# Replacements in a nanobody against a HicB family antitoxin

The target is a type II toxin-antitoxin system HicB family antitoxin from Acaryochloris.

Target sequence: MLSYKGYSAKLEVDEESGMIGGMVLDMKGTIHFEGTTVAEATQAFYDSVDDYLAFCAELGREPEKQYSGNFSTRTTSELHRLAILQAQNIGISLNGYVESLIAKDTKDLQKKISSS

Starting nanobody, numbered sequentially along the chain: QVQLVESGGGSVQAGGSLRLSCAASGQTSSIYEVGWFRQAPGKEREGVAALRWSDGSTYYADSVKGRFTVSLDNAKNTVYLQMNSLKPEDTALYYCAALTPVFTRGPGSRPGTYWGQGTQVTVSA

The predicted pose of the binder on its target:
């Protein structure tokens, strides 16, 4: 899993070509990159993101965000009820409650991304 | 590698129309998006319009909305800029540029944006 300037991508091997590459995840359009080694594919990802951002800036257009912040999940009826009740108990919205749990759980991941 | 050739520029009177073409050749399957840009004498180059290759989504600068239309002929690998209701302030050298994902084979990587040489549009009062 690669991360750069708020964009993420998964490296994969294309068995047909033997190249290592991928796509920037969760965008309307698709930004592809590849290389012959992991290091080259990683640099190609960085360059593709930089090229996209520069192109948007030249146009005067805001770049497309990879993640909107909206997603759906499915859980048990009881956990759904408990989440609603706990959000009420601490005085925040259900969305706020879920967001706080994700933020708390992902603090270590955030440190790894920031230090890499 | 992608090569771009613009055509269709010329001189028209205000209120007239022109259609610019941006013909792409080479590795055109790698194109993500094509943009139209313009540069008037003594000014910075500015974005005009763009089209995403995969789904035809479009973008227009505020100054040209409702007057300019960008489109793609996939069979000819050609992006068009239809310019209607032209004004003297539209006078500029118009460029197309293709954003392609970086493709790296061996050490280093290449820039993924390819530019045409431009076509002149002159709008007289």
């Amino acid at each position: 899993m690669l991360s750069y300037k708020g964009y993420s991508a998964k490296l994969e091997v294309d068995e047909e070509s033997g190249m290592i590459g991928g796509m920037v995840l969760d965008m309307k359009g698709t930004i592809h990159f590849e290389g012959t080694t992991v290091a080259e594919a990683t640099q190609a990802f960085y360059d593709s993101v930089d090229d996209y951002l520069a192109f948007c800036a030249e146009l005067g257009r805001e770049p497309e965000k990879q993640y909107s912040g909206n997603f759906s999940t499915r859980t048990t009826s009881e956990l759904h009820r408990l989440a609603i009740l706990q959000a009420q108990n601490i005085g925040i919205s259900l969305n706020g409650y879920v967001e706080s749990l994700i933020a708390k759980d992902t603090k270590d991941l955030q440190k790894k991304i920031s230090s890499s | 590698q992608v090569q771009l050739v613009e055509s269709g520029g010329g001189s028209v009177q205000a209120g007239g129309s022109l259609r610019l073409s941006c013909a792409a050749s080479g590795q055109t399957s790698s194109i993500y998006e094509v943009g139209w840009f313009r540069q008037a004498p003594g000014k910075e180059r500015e974005g005009v319009a763009a089209l995403r290759w995969s789904d035809g989504s479009t973008y227009y600068a505020d100054s040209v909305k409702g007057r300019f239309t960008v489109s793609l002929d996939n069979a000819k690998n050609t992006v068009y800029l239809q310019m209607n209701s032209l004004k003297p302030e539209d006078t500029a050298l118009y460029y197309c540029a293709a954003l392609t994902p970086v493709f790296t084979r061996g050490p280093g990587s290449r820039p993924g944006t390819y530019w045409g040489q431009g076509t002149q549009v002159t709008v007289s009062a």

All structures and binding outcomes here are computed predictions, not laboratory measurements.

## Step 1: G35S

Q: The nanobody's G35, in CDR1, only grazes target F55. What does serine do here?

A: It is predicted to weaken binding greatly, and the starting design stays. No reliable bound arrangement emerges, so the cause is uncertain, though there may be little room for a side chain.

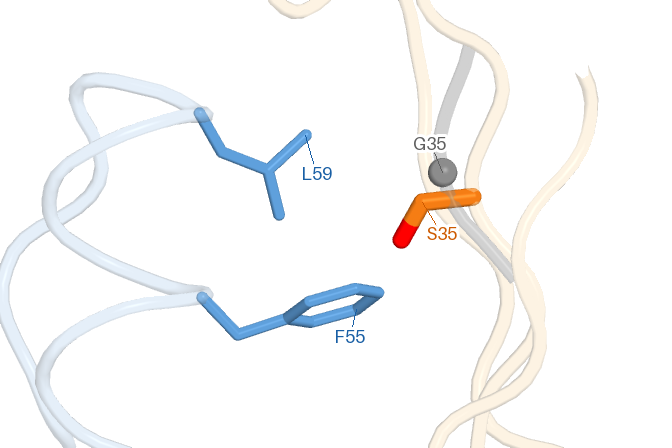
G35S with target F55 and L59; in the close-ups, old side chains are gray, new ones orange and target residues blue. Dashes in these pictures mark polar contacts in a single prediction; only those that persist from model to model count as bonds in the text.

## Step 2: T104Y

Q: In CDR3, T104 pairs backbone to backbone with target E34 and rests against target E40. How does tyrosine compare?

A: This replacement is expected to enhance affinity and is carried forward. Y104 keeps both contacts, reaches target Q43 and A44, and hydrogen-bonds to target D47. Its long ring probably links the target's strand to the neighboring helix.

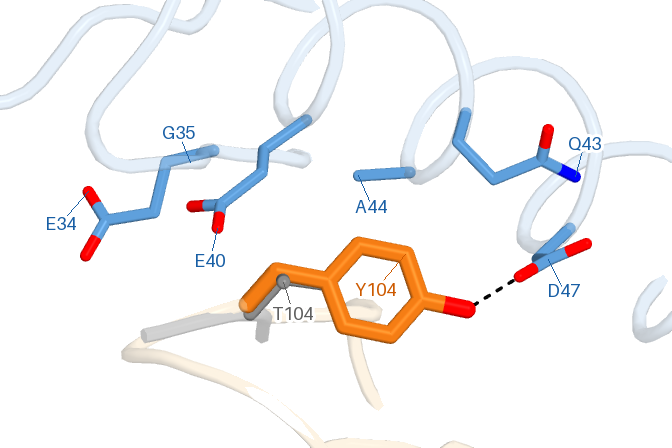
T104Y with target E34, G35, E40, Q43, A44 and D47.

## Step 3: G108R

Q: G108 in CDR3 has no lasting contact with the target. What follows from arginine?

A: Predicted binding is about level with the best design so far, so glycine stays. R108 finds no steady partner either, which suggests that positive charge needs careful placement even on this acidic surface.

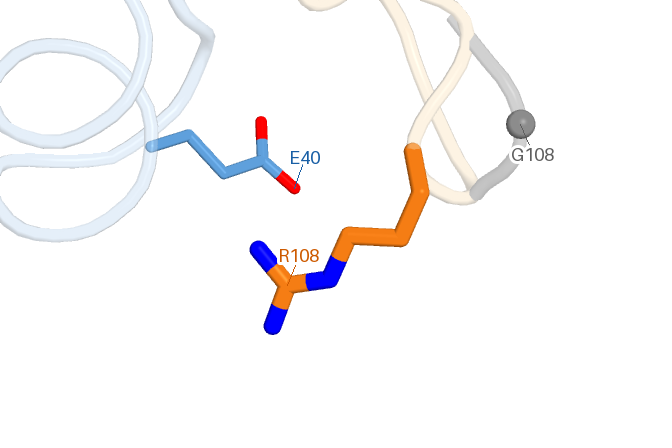
G108R with target E40.

## Step 4: L99E

Q: L99 in CDR3 lies against target D51, Y52 and F55. How does glutamate fare?

A: It is predicted to diminish binding and is dropped. E99 still touches F55 but brings a negative charge close to D51, while the nanobody's Y32 loses target G29 and Y52. Repulsion and poorer hydrophobic packing are the likely costs.

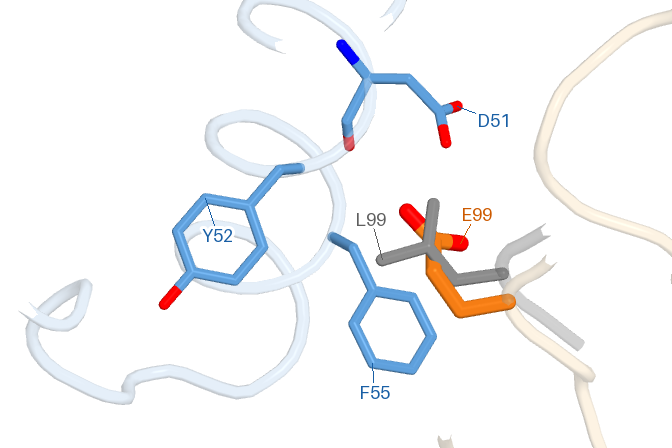
L99E with target D51, Y52 and F55.

## Step 5: F103S

Q: F103 in CDR3 sits against target F33 and E34. What happens with serine?

A: Expected affinity hardly moves, and the replacement is not kept here. S103 loses F33 but hydrogen-bonds to E34, and the nanobody's Y104 gains a backbone bond to target T36. The polar gains may offset the lost ring.

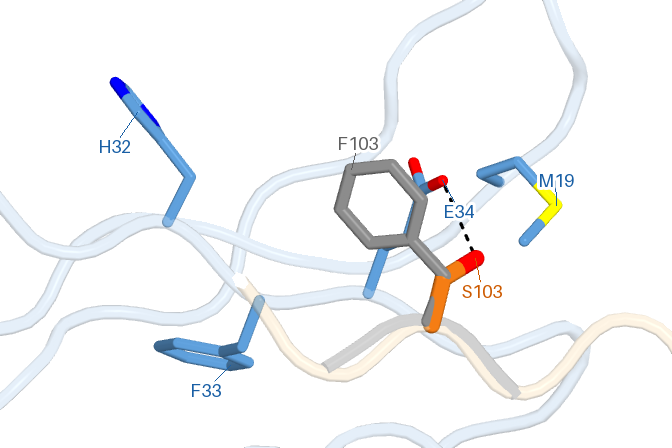
F103S with target M19, H32, F33 and E34.

## Step 6: E33H

Q: The nanobody's E33, in CDR1, touches target F55 and forms a salt bridge with target R61. What is the effect of histidine?

A: The replacement is expected to reduce affinity, so E33 stays. H33 keeps F55 but loses the bridge, and the nanobody's Y32 loses target Y52. New contacts from nanobody R52 to target T30 and nanobody R105 to target T36 apparently cannot compensate.

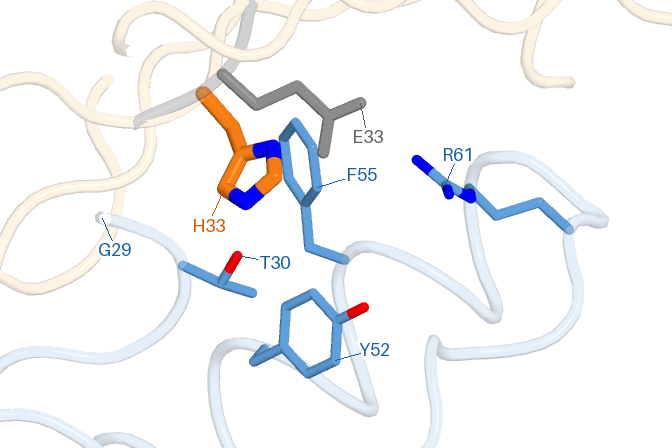
E33H with target G29, T30, Y52, F55 and R61.

## Step 7: P101N + F103S

Q: In CDR3, P101 touches target H32, and F103 touches target F33 and E34. What comes of asparagine and serine together?

A: The pair is predicted to boost binding and joins T104Y in the best design so far. N101 hydrogen-bonds to the H32 backbone, S103 bonds to E34, and the nanobody's R52 meets target G29. Since F103S alone is neutral, P101N probably makes the difference, though it may depend on its partner. Unlike proline, asparagine can donate hydrogen bonds to an exposed strand.

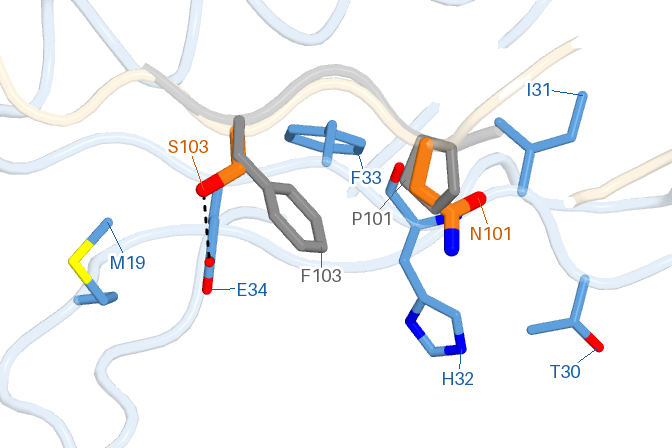
P101N + F103S with target M19, T30, I31, H32, F33 and E34.

## Step 8: P111G

Q: P111 in CDR3 just brushes target D51. What does glycine change?

A: It is predicted to strengthen binding and is carried forward. The contacts do not explain this: G111 has no steady partner, nanobody R52 loses target K28, and nanobody V102 loses a backbone bond to target H32. A more flexible loop may settle more easily.

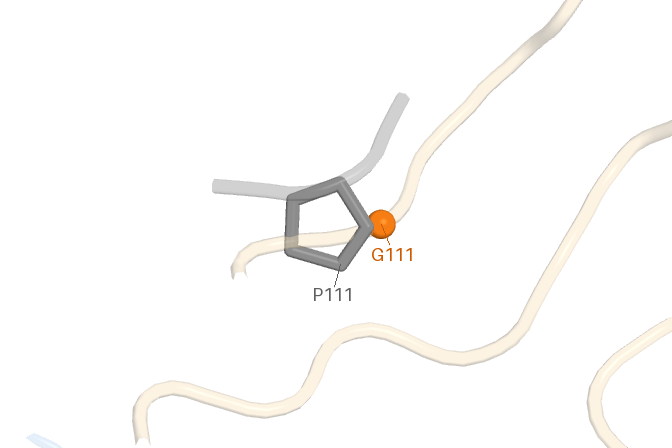
P111G, with no target residue near enough to be drawn.

## Step 9: G35F

Q: The nanobody's G35 now lightly touches target F55 and L59. How does phenylalanine fare?

A: It is expected to reduce affinity sharply and is discarded. F35 presses against both residues, and some neighbors gain contacts, but nanobody Y32 loses target G29 and Y52, and nanobody E33 loses F55. The nanobody's R52 also nears the like-charged target R61. Taken with the serine result, this suggests that a side chain here crowds the interface.

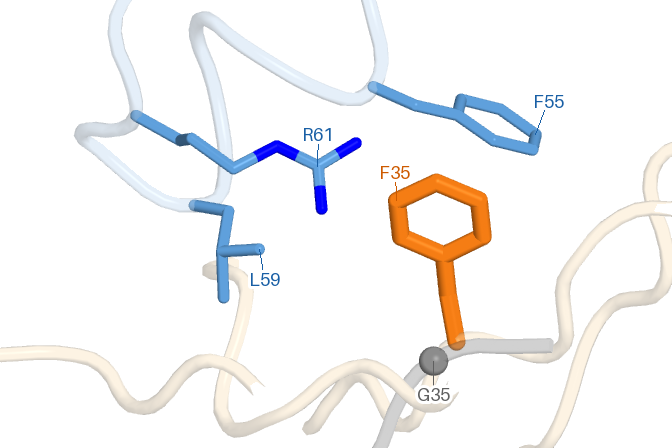
G35F with target F55, L59 and R61.

## Step 10: Y32G

Q: Y32 in CDR1 lies across target G29, T30, I31 and Y52. What happens with glycine?

A: Binding is predicted to weaken, so tyrosine stays. G32 makes no lasting contact, although nanobody V102 regains its backbone bond to target H32. This patch probably needs some hydrophobic cover.

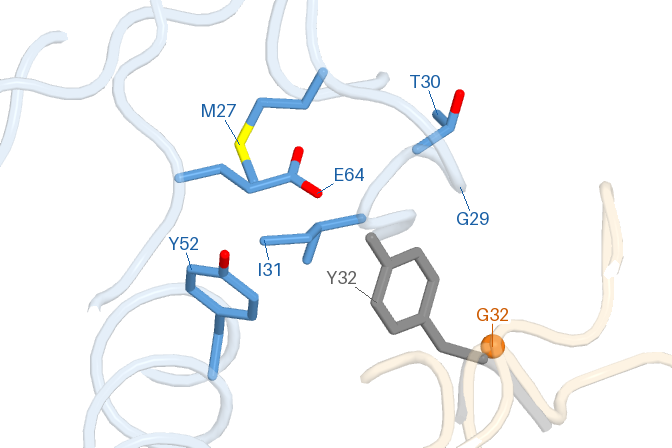
Y32G with target M27, G29, T30, I31, Y52 and E64.

## Step 11: R105K

Q: R105 in CDR3 rests on target M19 and forms a salt bridge with target E34. How does lysine compare?

A: Predicted binding is essentially unchanged, and arginine is retained. K105 keeps M19 without the bridge, so that bridge seems to contribute little.

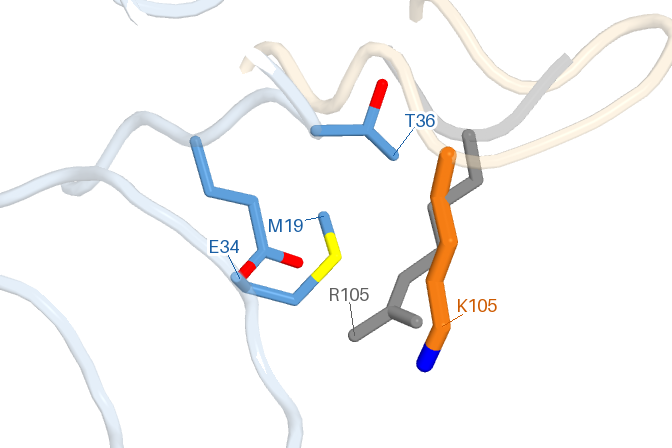
R105K with target M19, E34 and T36.

## Step 12: Y32W

Q: The nanobody's Y32 covers target G29, T30, I31 and Y52. What does tryptophan do here?

A: It is predicted to diminish binding and is not adopted. W32 keeps these contacts, adds target M27 and hydrogen-bonds to the T30 backbone. The contacts do not account for the loss, though the larger ring may fit with some strain.

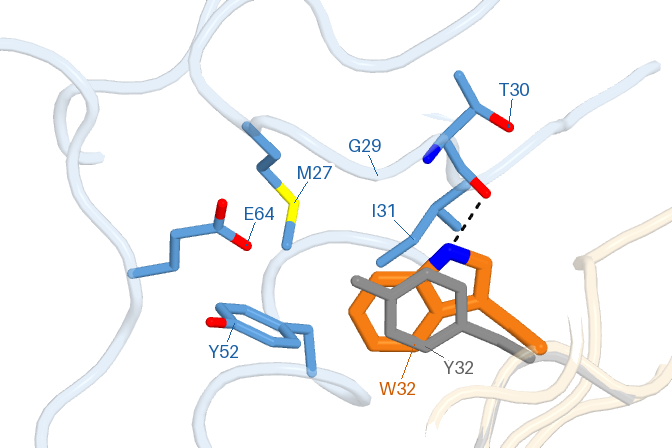
Y32W with target M27, G29, T30, I31, Y52 and E64.

## Step 13: Y104S

Q: The nanobody's Y104 pairs with the backbone of target E34, touches target E40, Q43 and A44, and hydrogen-bonds to target D47. What follows from serine?

A: Serine is expected to reduce affinity, so Y104 remains. S104 keeps only the backbone pairing, while nanobody V102 regains its bond to target H32. Like threonine, serine seems too short to span the helix.

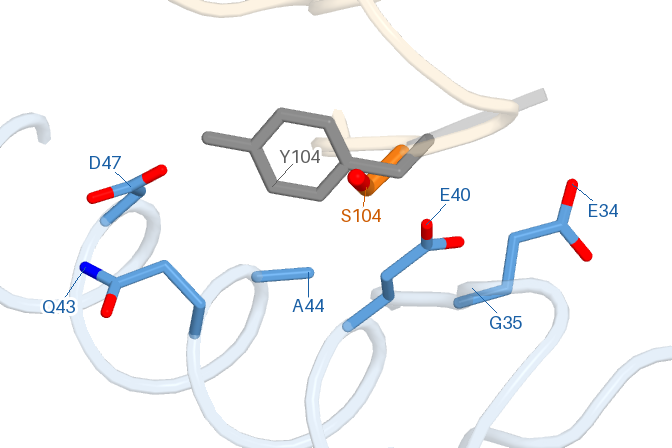
Y104S with target E34, G35, E40, Q43, A44 and D47.

## Step 14: T113Y

Q: T113 in CDR3 sits against target F55. What is the effect of tyrosine?

A: The replacement is predicted to weaken binding and is dropped. Y113 touches target A54 as well as F55, and nanobody V102 regains its bond to target H32. These contacts leave the decline unexplained.

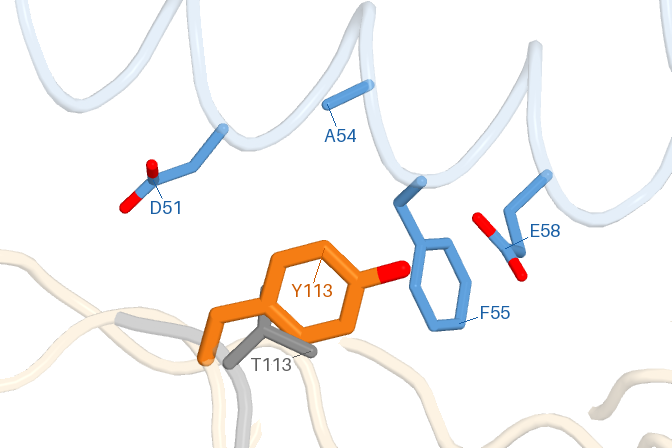
T113Y with target D51, A54, F55 and E58.

## Step 15: Y32I

Q: The nanobody's Y32 contacts target G29, T30, I31 and Y52. How does isoleucine fare?

A: Expected affinity is about the same, and tyrosine stays. I32 touches only I31, while nanobody R52 picks up target K28. Alongside glycine and tryptophan, this suggests that moderate hydrophobic bulk matters more than breadth of contact.

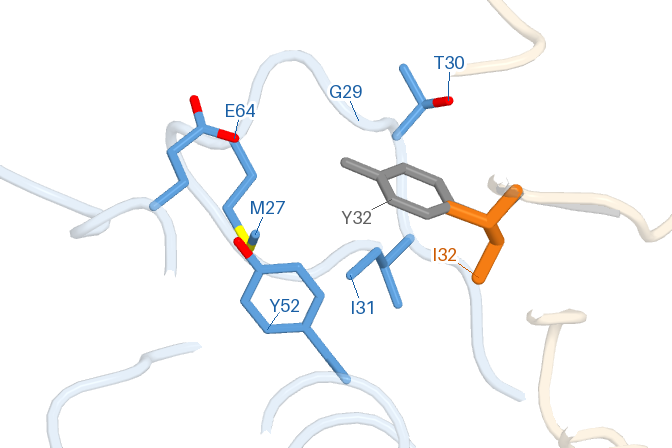
Y32I with target M27, G29, T30, I31, Y52 and E64.

## The resulting design

The best design overall carries P101N + F103S + T104Y + P111G. Its interface is modelled with confidence, and it is predicted to bind far more strongly than the start.

Final nanobody: QVQLVESGGGSVQAGGSLRLSCAASGQTSSIYEVGWFRQAPGKEREGVAALRWSDGSTYYADSVKGRFTVSLDNAKNTVYLQMNSLKPEDTALYYCAALTNVSYRGPGSRGGTYWGQGTQVTVSA

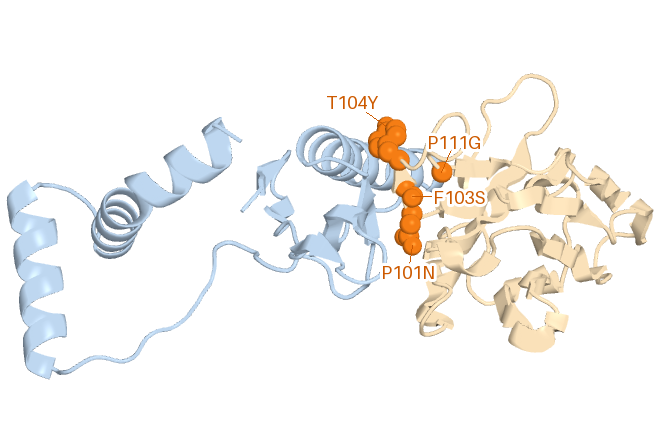
The whole final complex, with the target pale blue, the nanobody pale orange and side chains that differ from the start as orange spheres.

## What this target wants from a binder

The predictions favor a CDR3 that hydrogen-bonds along the target's H32 to E34 strand, using N101 together with S103, while Y104 reaches across target E40 to D47. Glycine is preferred to proline at nanobody position 111.

Around target Y52 and F55, they favor hydrophobic L99, tyrosine or isoleucine at nanobody position 32, and glycine at 35. Acidic E33 suits target R61. Nanobody F37, R45 and Y59 also engage the target's F55 to R61 stretch, and nanobody R52 and R110 form salt bridges, but none of these is varied.

The predictions disfavor negative charge beside target D51 and, on the nanobody, serine or phenylalanine at 35, histidine at 33, glycine or tryptophan at 32, a short side chain at 104 and tyrosine at 113.